Client: The target is UPF0102 protein A2763_04520, from the Parcubacteria group.

Target sequence: MRKNVGKGGEDIACQFLERKGYKIVERNYRQKWGEIDIIAEKEGTVRFVEVKTVSRENPSYRPEELIHTTKLRKVARTAALYMEGKQDNREFQIDAVTVVMNEVTRIARCKLFEQVLEDNL

Starting nanobody: QVQLVETGGGLVQPGGSLRLSCTASGFSISTKWMTWYRQAPGKQRELVAVITPSGSDTNYTDSVRGRFTISRDNTKNMVYLQMNSLKPEDTAVYYCNVLGKRSWGQGTQVTVSS

Predicted structure:
Amino acid sequence: MRKNVGKGGEDIACQFLERKGYKIVERNYRQKWGEIDIIAEKEGTVRFVEVKTVSRENPSYRPEELIHTTKLRKVARTAALYMEGKQDNREFQIDAVTVVMNEVTRIARCKLFEQVLEDNL
Amino acid sequence: QVQLVETGGGLVQPGGSLRLSCTASGFSISTKWMTWYRQAPGKQRELVAVITPSGSDTNYTDSVRGRFTISRDNTKNMVYLQMNSLKPEDTAVYYCNVLGKRSWGQGTQVTVSS
């Protein structure tokens, strides 16, 4: 059962993001059409952050391998609808954080992947 | 220079059809989620449609679902919006964009009136 590890991983991801200049706005946003783990702000943009807690580090992982394409589609639609519902005119992007957590020592390693939907204009 | 240029708008009677085009230059849309928005006079801009990079999945605001179809041609670097069964409430300036970006082009005017 990974519920405790996943919850701890999200807390660690938030602390990590704050060190990277993110301001956490909301966590665990849930609607019928989708979910967002973390909603944050950084330098005038809105960041929709997906957290993946893994039990073992794999340096060959790419964001697509860590977050399934079907989930990215749901997150992207949920993010767009969130911005529409708030009438928020800021630019936004989807980021991801991986957390590798040793449950015994409670040492965690985070990696940030910005713009997982690829390119900027 | 990065640009998105919307074309294909015009005056049409209720029940009519129009096809909007969005031409991208200065970057490739092939890996981008693309959107259409519209803004009616005196109202806020609203999301109309979204399409995945491959074109395999789409989503629409409720008021256009079943009447509008977003599509793309990545080889031509273009996005389209087919609008059928048009109603006066569809009158607006229509804009395309990359999902998440808020730099807007000129848009293309669609006017539905008898």

Consultant: The structures and binding outcomes here are all computed predictions, not measurements.

Client: Is Leu99Phe, in the binder's CDR3, harmful or helpful?

Consultant: Helpful, by prediction. Leucine rests against target Ala76 and Phe92; phenylalanine keeps both and also reaches Ile94 and Leu117. The larger ring probably fills this hydrophobic patch between helix and strand more completely. This variant becomes the incumbent, the design to beat.

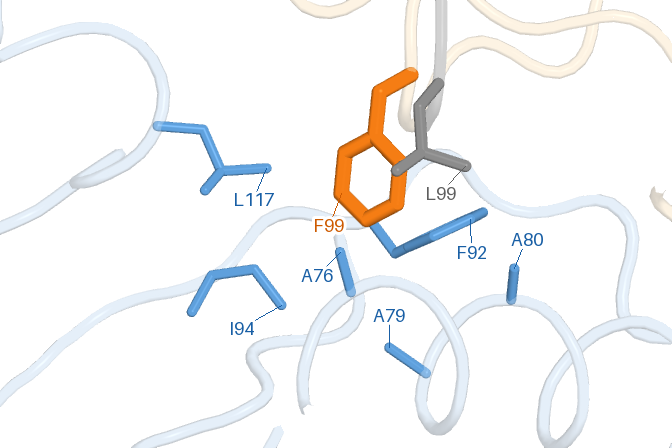
Leu99Phe, with the old side chain gray, the new one orange, and target residues including Ala76, Phe92, Ile94 and Leu117 blue. Here and below, any dashes link polar atoms that lie close in one sampled model; the description keeps to bonds found in a majority of the models.

Client: True or false: with Lys32Tyr in CDR1, the binder no longer binds as well as the incumbent.

Consultant: True, it is predicted to bind less well. Lysine forms a salt bridge with target Glu118. Tyrosine still touches that glutamate but has no positive charge, which likely explains the loss. Lys32 stays.

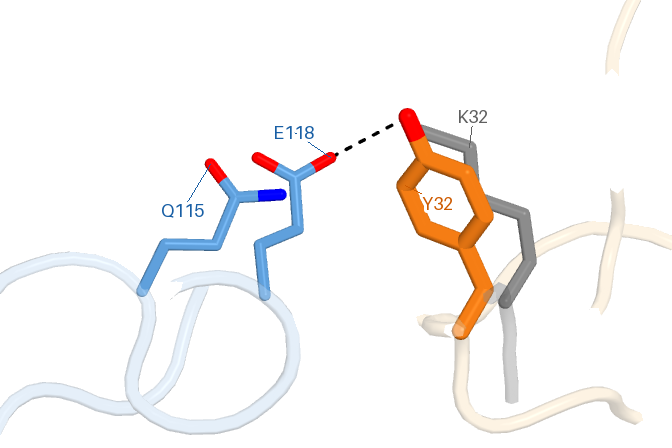
Lys32Tyr beside target Gln115 and Glu118.

Client: Does Gly100Gln, in CDR3, compromise binding?

Consultant: Yes, severely, in the prediction. The glycine's backbone hydrogen-bonds to that of target Phe92, a strand residue. With glutamine, no reliable binding arrangement emerges, perhaps because a side chain cannot fit where the backbones meet. Gly100 stays.

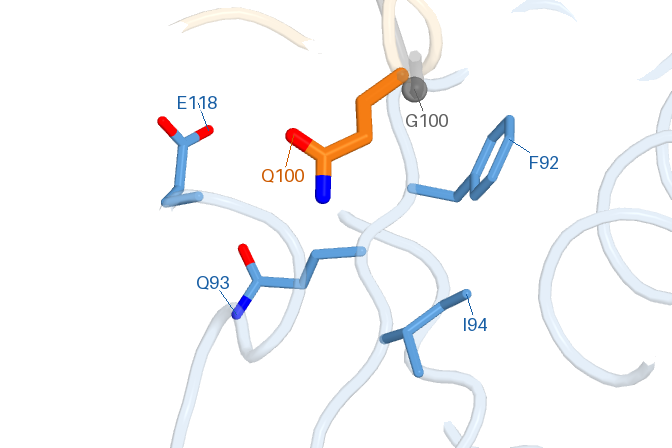
Gly100Gln with target Phe92, Gln93, Ile94 and Glu118.

Client: Weaker or stronger: the binder with Asp57Glu in CDR2?

Consultant: Neither, as modelled. Both acids form a salt bridge with Arg73 on the target helix. Glutamate trades a contact with target Thr69 for a hydrogen bond to Thr70, apparently an even exchange. The incumbent stands.

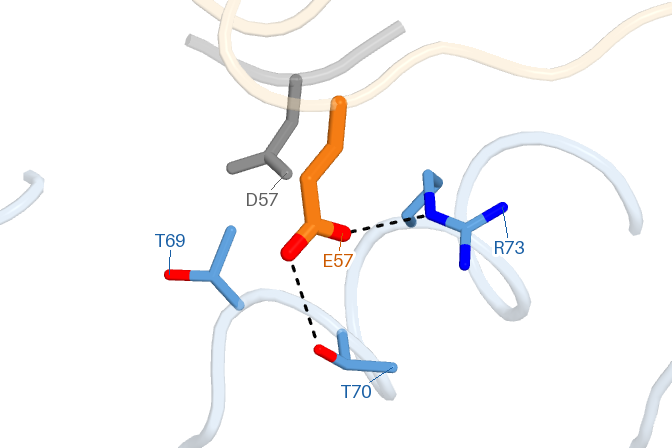
Asp57Glu near target Thr69, Thr70 and Arg73.

Client: Is the Ser30Ile variant, in CDR1, worth pursuing?

Consultant: Not for predicted binding, which is about unchanged. Serine only grazes target Leu121, and isoleucine finds no lasting partner. Binder Trp33 loses a hydrogen bond to the backbone of target Leu117, at no evident cost. Ser30 remains.

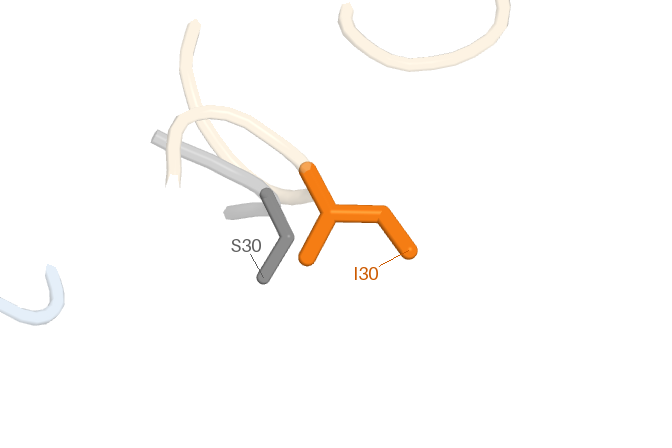
Ser30Ile, with no target residue near enough to draw.

Client: Say we engineer Gly100Ala into CDR3. Gain, loss, or no real change?

Consultant: A large predicted loss. The glycine's backbone bond to target Phe92 gives way to an uncertain placement of the binder. Even a methyl group seems too much, whether through crowding or because the loop needs a shape that glycine adopts most easily. The mutation is dropped.

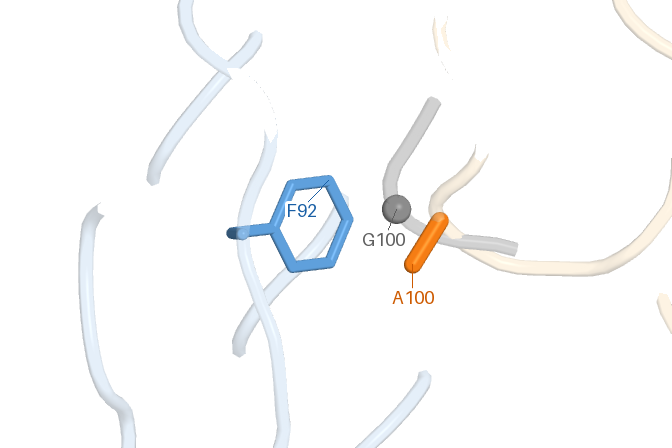
Gly100Ala beside target Phe92.

Client: Is Gly100Asp harmful or helpful?

Consultant: Very harmful, the predictions suggest. Where glycine pairs with the backbone of target Phe92, aspartate leaves no convincing complex. Repulsion from target Glu91 could contribute, but neutral replacements fail too, so space or backbone shape is the likelier cause. Glycine is retained.

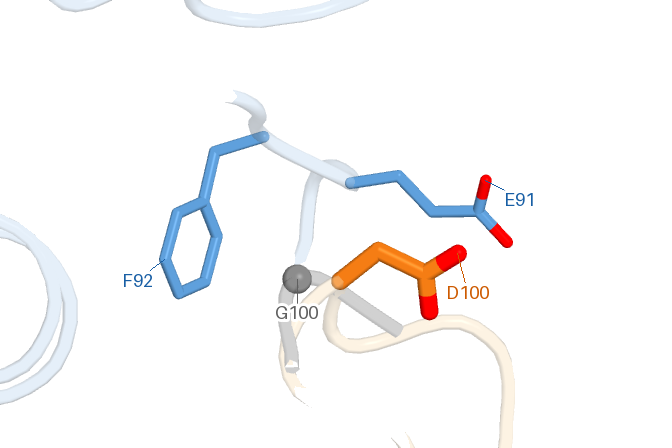
Gly100Asp laid onto the incumbent's pose, with target Glu91 and Phe92.

Client: True or false: with Arg102Tyr in CDR3, binding falls below the incumbent's.

Consultant: True, computed binding is far weaker. Arginine forms a salt bridge with target Glu84, hydrogen-bonds to the backbone of Asp88, and lies along Asn89, Arg90, Glu91 and Phe92. Tyrosine touches target Met83, Asn89 and Phe92 but makes neither polar link, which probably matters. Contacts also shift at binder framework residues Tyr37 and Leu47. Arg102 stays.

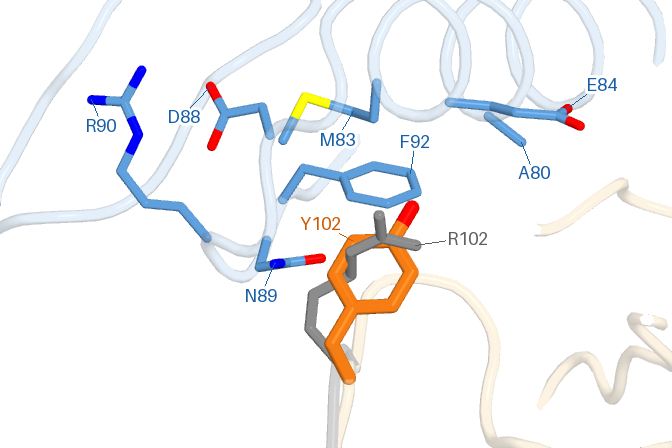
Arg102Tyr among target residues including Met83, Glu84, Asp88, Asn89 and Phe92.

Client: Does Arg102Leu compromise binding relative to the incumbent?

Consultant: Yes, the modelled loss is large. Leucine still lies along the target loop from Asn89 to Glu91, but gives up the Glu84 salt bridge, the Asp88 hydrogen bond and the Phe92 contact. Together with the tyrosine result, this suggests that bulk cannot replace arginine's long reach and charged, hydrogen-bonding tip. The incumbent holds.

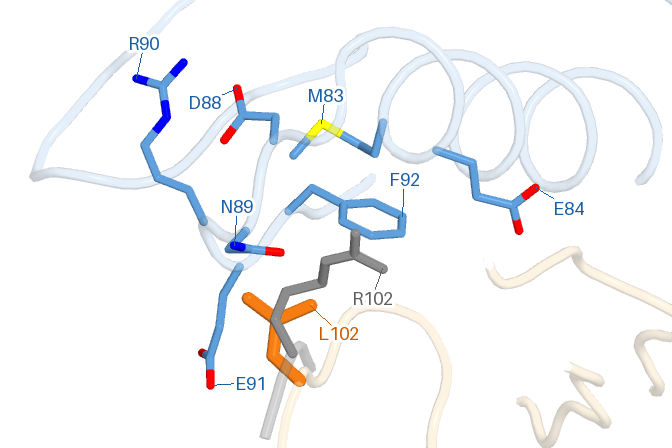
Arg102Leu with target Glu84, Asp88, Asn89, Arg90 and Glu91.

Client: Weaker or stronger: the binder with Asn59Arg in CDR2?

Consultant: Weaker, by prediction. Asparagine sits against target Arg73, whereas arginine only brushes Arg73 and Arg77, plausibly because like charges repel. Binder Trp33 also loses contact with target Leu72, and binder Leu47 with target Arg77. The variant is set aside.

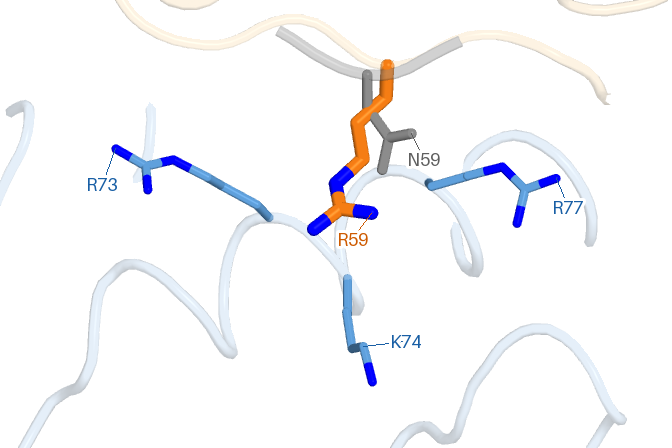
Asn59Arg near target Arg73, Lys74 and Arg77.

Client: Is the Phe99His variant, in CDR3, worth pursuing?

Consultant: No, it is expected to bind worse. Histidine keeps the contacts with target Ala76, Phe92, Ile94 and Leu117, and adds a hydrogen bond to the Ala76 backbone. Contacts alone don't explain the drop; burying a polar ring in a hydrophobic patch may cost more than that bond repays. Phe99 stays.

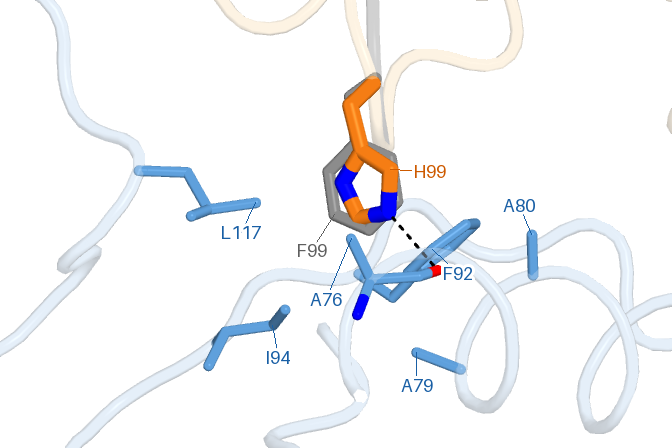
Phe99His with target Ala76, Phe92, Ile94 and Leu117.

Client: Say we put Lys101Tyr into CDR3. Gain, loss, or no real change?

Consultant: No real change is predicted. Lysine's salt bridge with target Glu91 is replaced by contact with Asn120 and a hydrogen bond to its backbone. The bridge from binder Lys32 to target Glu118 also disappears. The new contacts may offset these losses, but with no net gain, Lys101 remains.

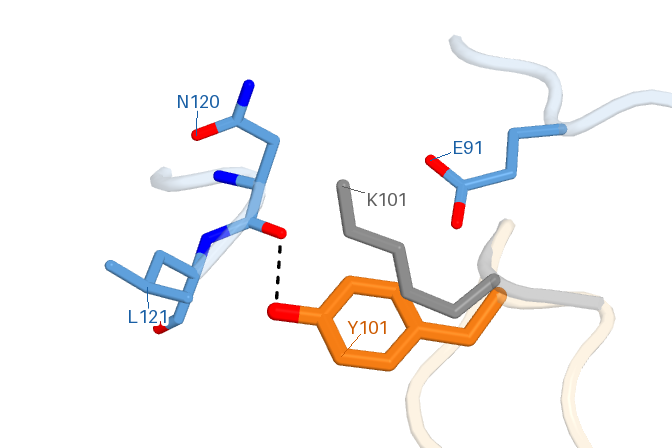
Lys101Tyr near target Glu91, Asn120 and Leu121.

Client: Is Thr58Val, in CDR2, harmful or helpful?

Consultant: Neither, as computed. The two side chains are similar in size and both merely skim target Arg73, so the hydroxyl seems to add little. The incumbent keeps Thr58.

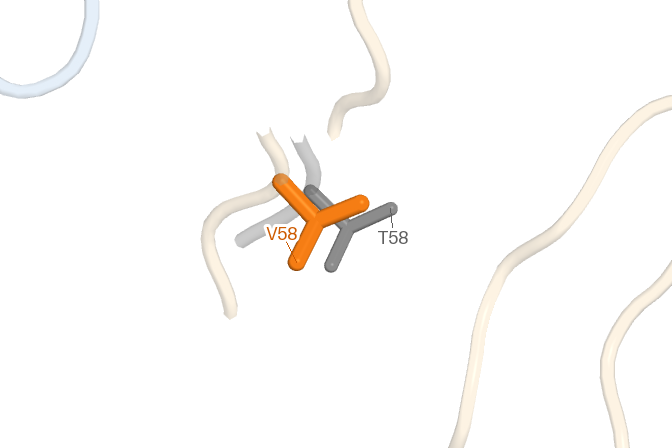
Thr58Val, with no target residue within drawing range.

Client: True or false: with Thr31Gly in CDR1, the binder no longer matches the incumbent.

Consultant: False; it is predicted to bind about as well. Threonine touches target Leu121, while glycine makes a backbone-to-backbone hydrogen bond with Asp119. Elsewhere, binder Leu47 gains a backbone hydrogen bond to target Glu84, binder Arg102 loses its salt bridge to that glutamate, and binder Lys101 sits less closely against target Glu91. The changes seem to cancel, and Thr31 stays.

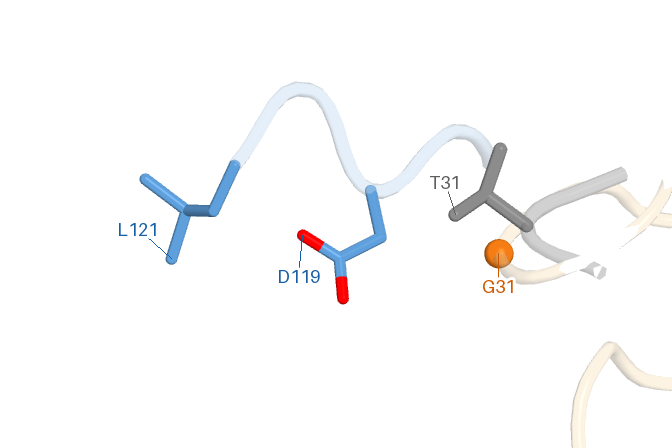
Thr31Gly beside target Asp119 and Leu121.

Client: Does Asn59Asp, in CDR2, compromise binding?

Consultant: No, it's a predicted improvement. Asparagine simply touches target Arg73; the similarly sized aspartate forms salt bridges with Arg73 and Arg77. Binder Tyr60 adds a backbone hydrogen bond to target Arg77, though binder Lys101 loses close packing with target Glu91. Since arginine here does harm, negative charge appears to suit this basic stretch of helix. This variant becomes the incumbent.

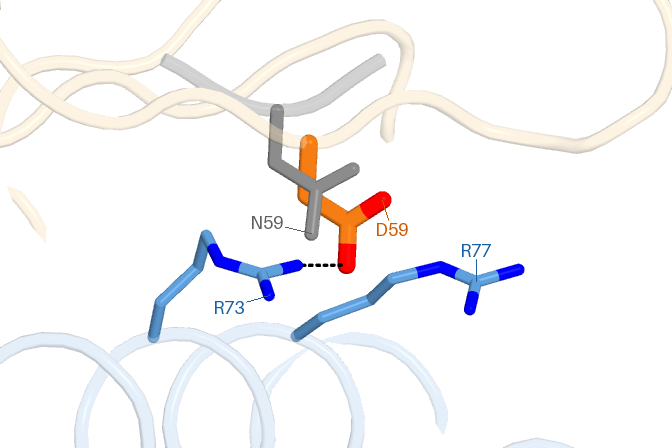
Asn59Asp with target Arg73 and Arg77.

Client: Weaker or stronger: the binder with Gly100Leu in CDR3?

Consultant: Far weaker, as modelled. Glycine holds the backbone bond to target Phe92, whereas the leucine variant has no dependable docking position. Hydrophobic bulk fares as badly as the small, polar and acidic replacements, so Gly100 stays.

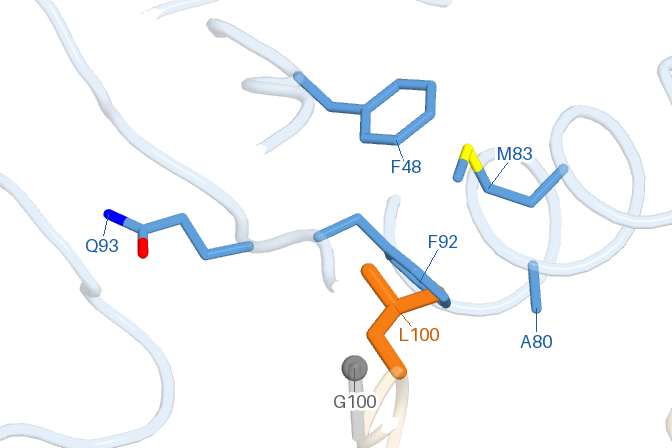
Gly100Leu laid onto the incumbent's pose, with target Phe48, Ala80, Met83, Phe92 and Gln93.

Client: Is the Pro53Ser variant, in CDR2, worth pursuing?

Consultant: Yes, it is predicted to bind better. Proline has no stable target contact, and serine only just reaches target Asp119. Meanwhile, binder Asp57 loses its salt bridge to target Arg73, and binder Leu47 and Asp59 lose packing against target Ala80 and Arg77, respectively. The contacts don't explain the gain, though removing proline might let the loop settle differently. The mutation is kept.

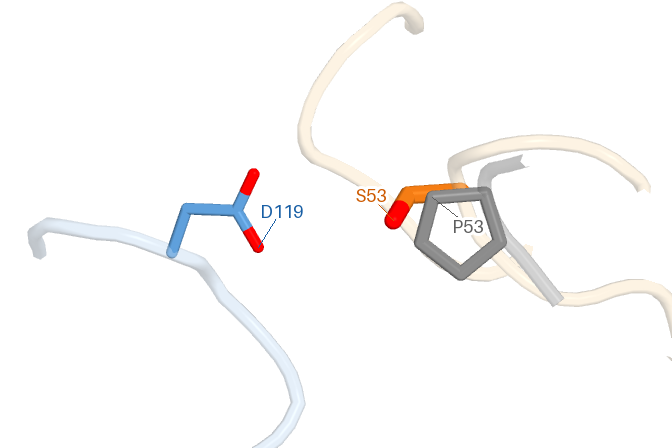
Pro53Ser near target Asp119.

Client: Which design is best overall?

Consultant: Pro53Ser/Asn59Asp/Leu99Phe, which is predicted to bind far better than the starting nanobody, with a confidently modelled interface.

Final sequence: QVQLVETGGGLVQPGGSLRLSCTASGFSISTKWMTWYRQAPGKQRELVAVITSSGSDTDYTDSVRGRFTISRDNTKNMVYLQMNSLKPEDTAVYYCNVFGKRSWGQGTQVTVSS

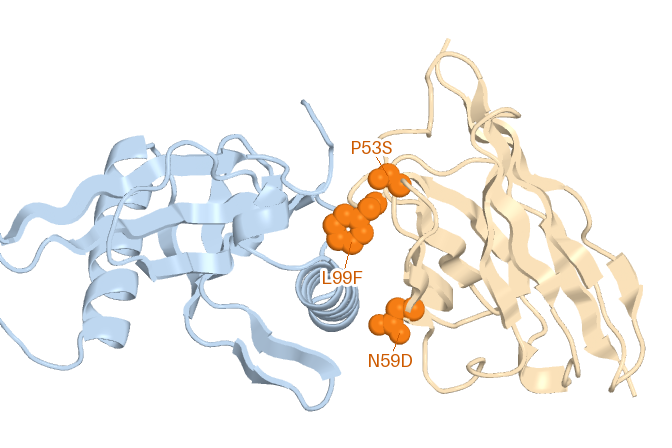
The final complex, with the target pale blue, the binder pale orange, and the Pro53Ser/Asn59Asp/Leu99Phe side chains as orange spheres.

Client: What does this target want from a binder?

Consultant: The predictions favor a CDR3 with a nonpolar aromatic ring at 99 for the target patch of Ala76, Phe92, Ile94 and Leu117, glycine at 100 for backbone pairing with target Phe92, and arginine at 102 along the target loop from Asp88 to Glu91.

They also favor complementary charges: binder Lys32 opposite target Glu118, and binder Asp59 by target Arg73. In the final model, binder Asp62 pairs with target Arg77, and binder Trp33 covers target Leu72, Arg73, Ala76 and Leu117, though no variant tests either position. Serine is preferred to proline at binder position 53, for unclear reasons, while the substitutions at 30, 31, 57, 58 and 101 make little difference.

They argue against replacing the binder's Gly100, putting a polar ring at 99, adding positive charge at 59, or swapping Lys32 or Arg102 for an uncharged residue.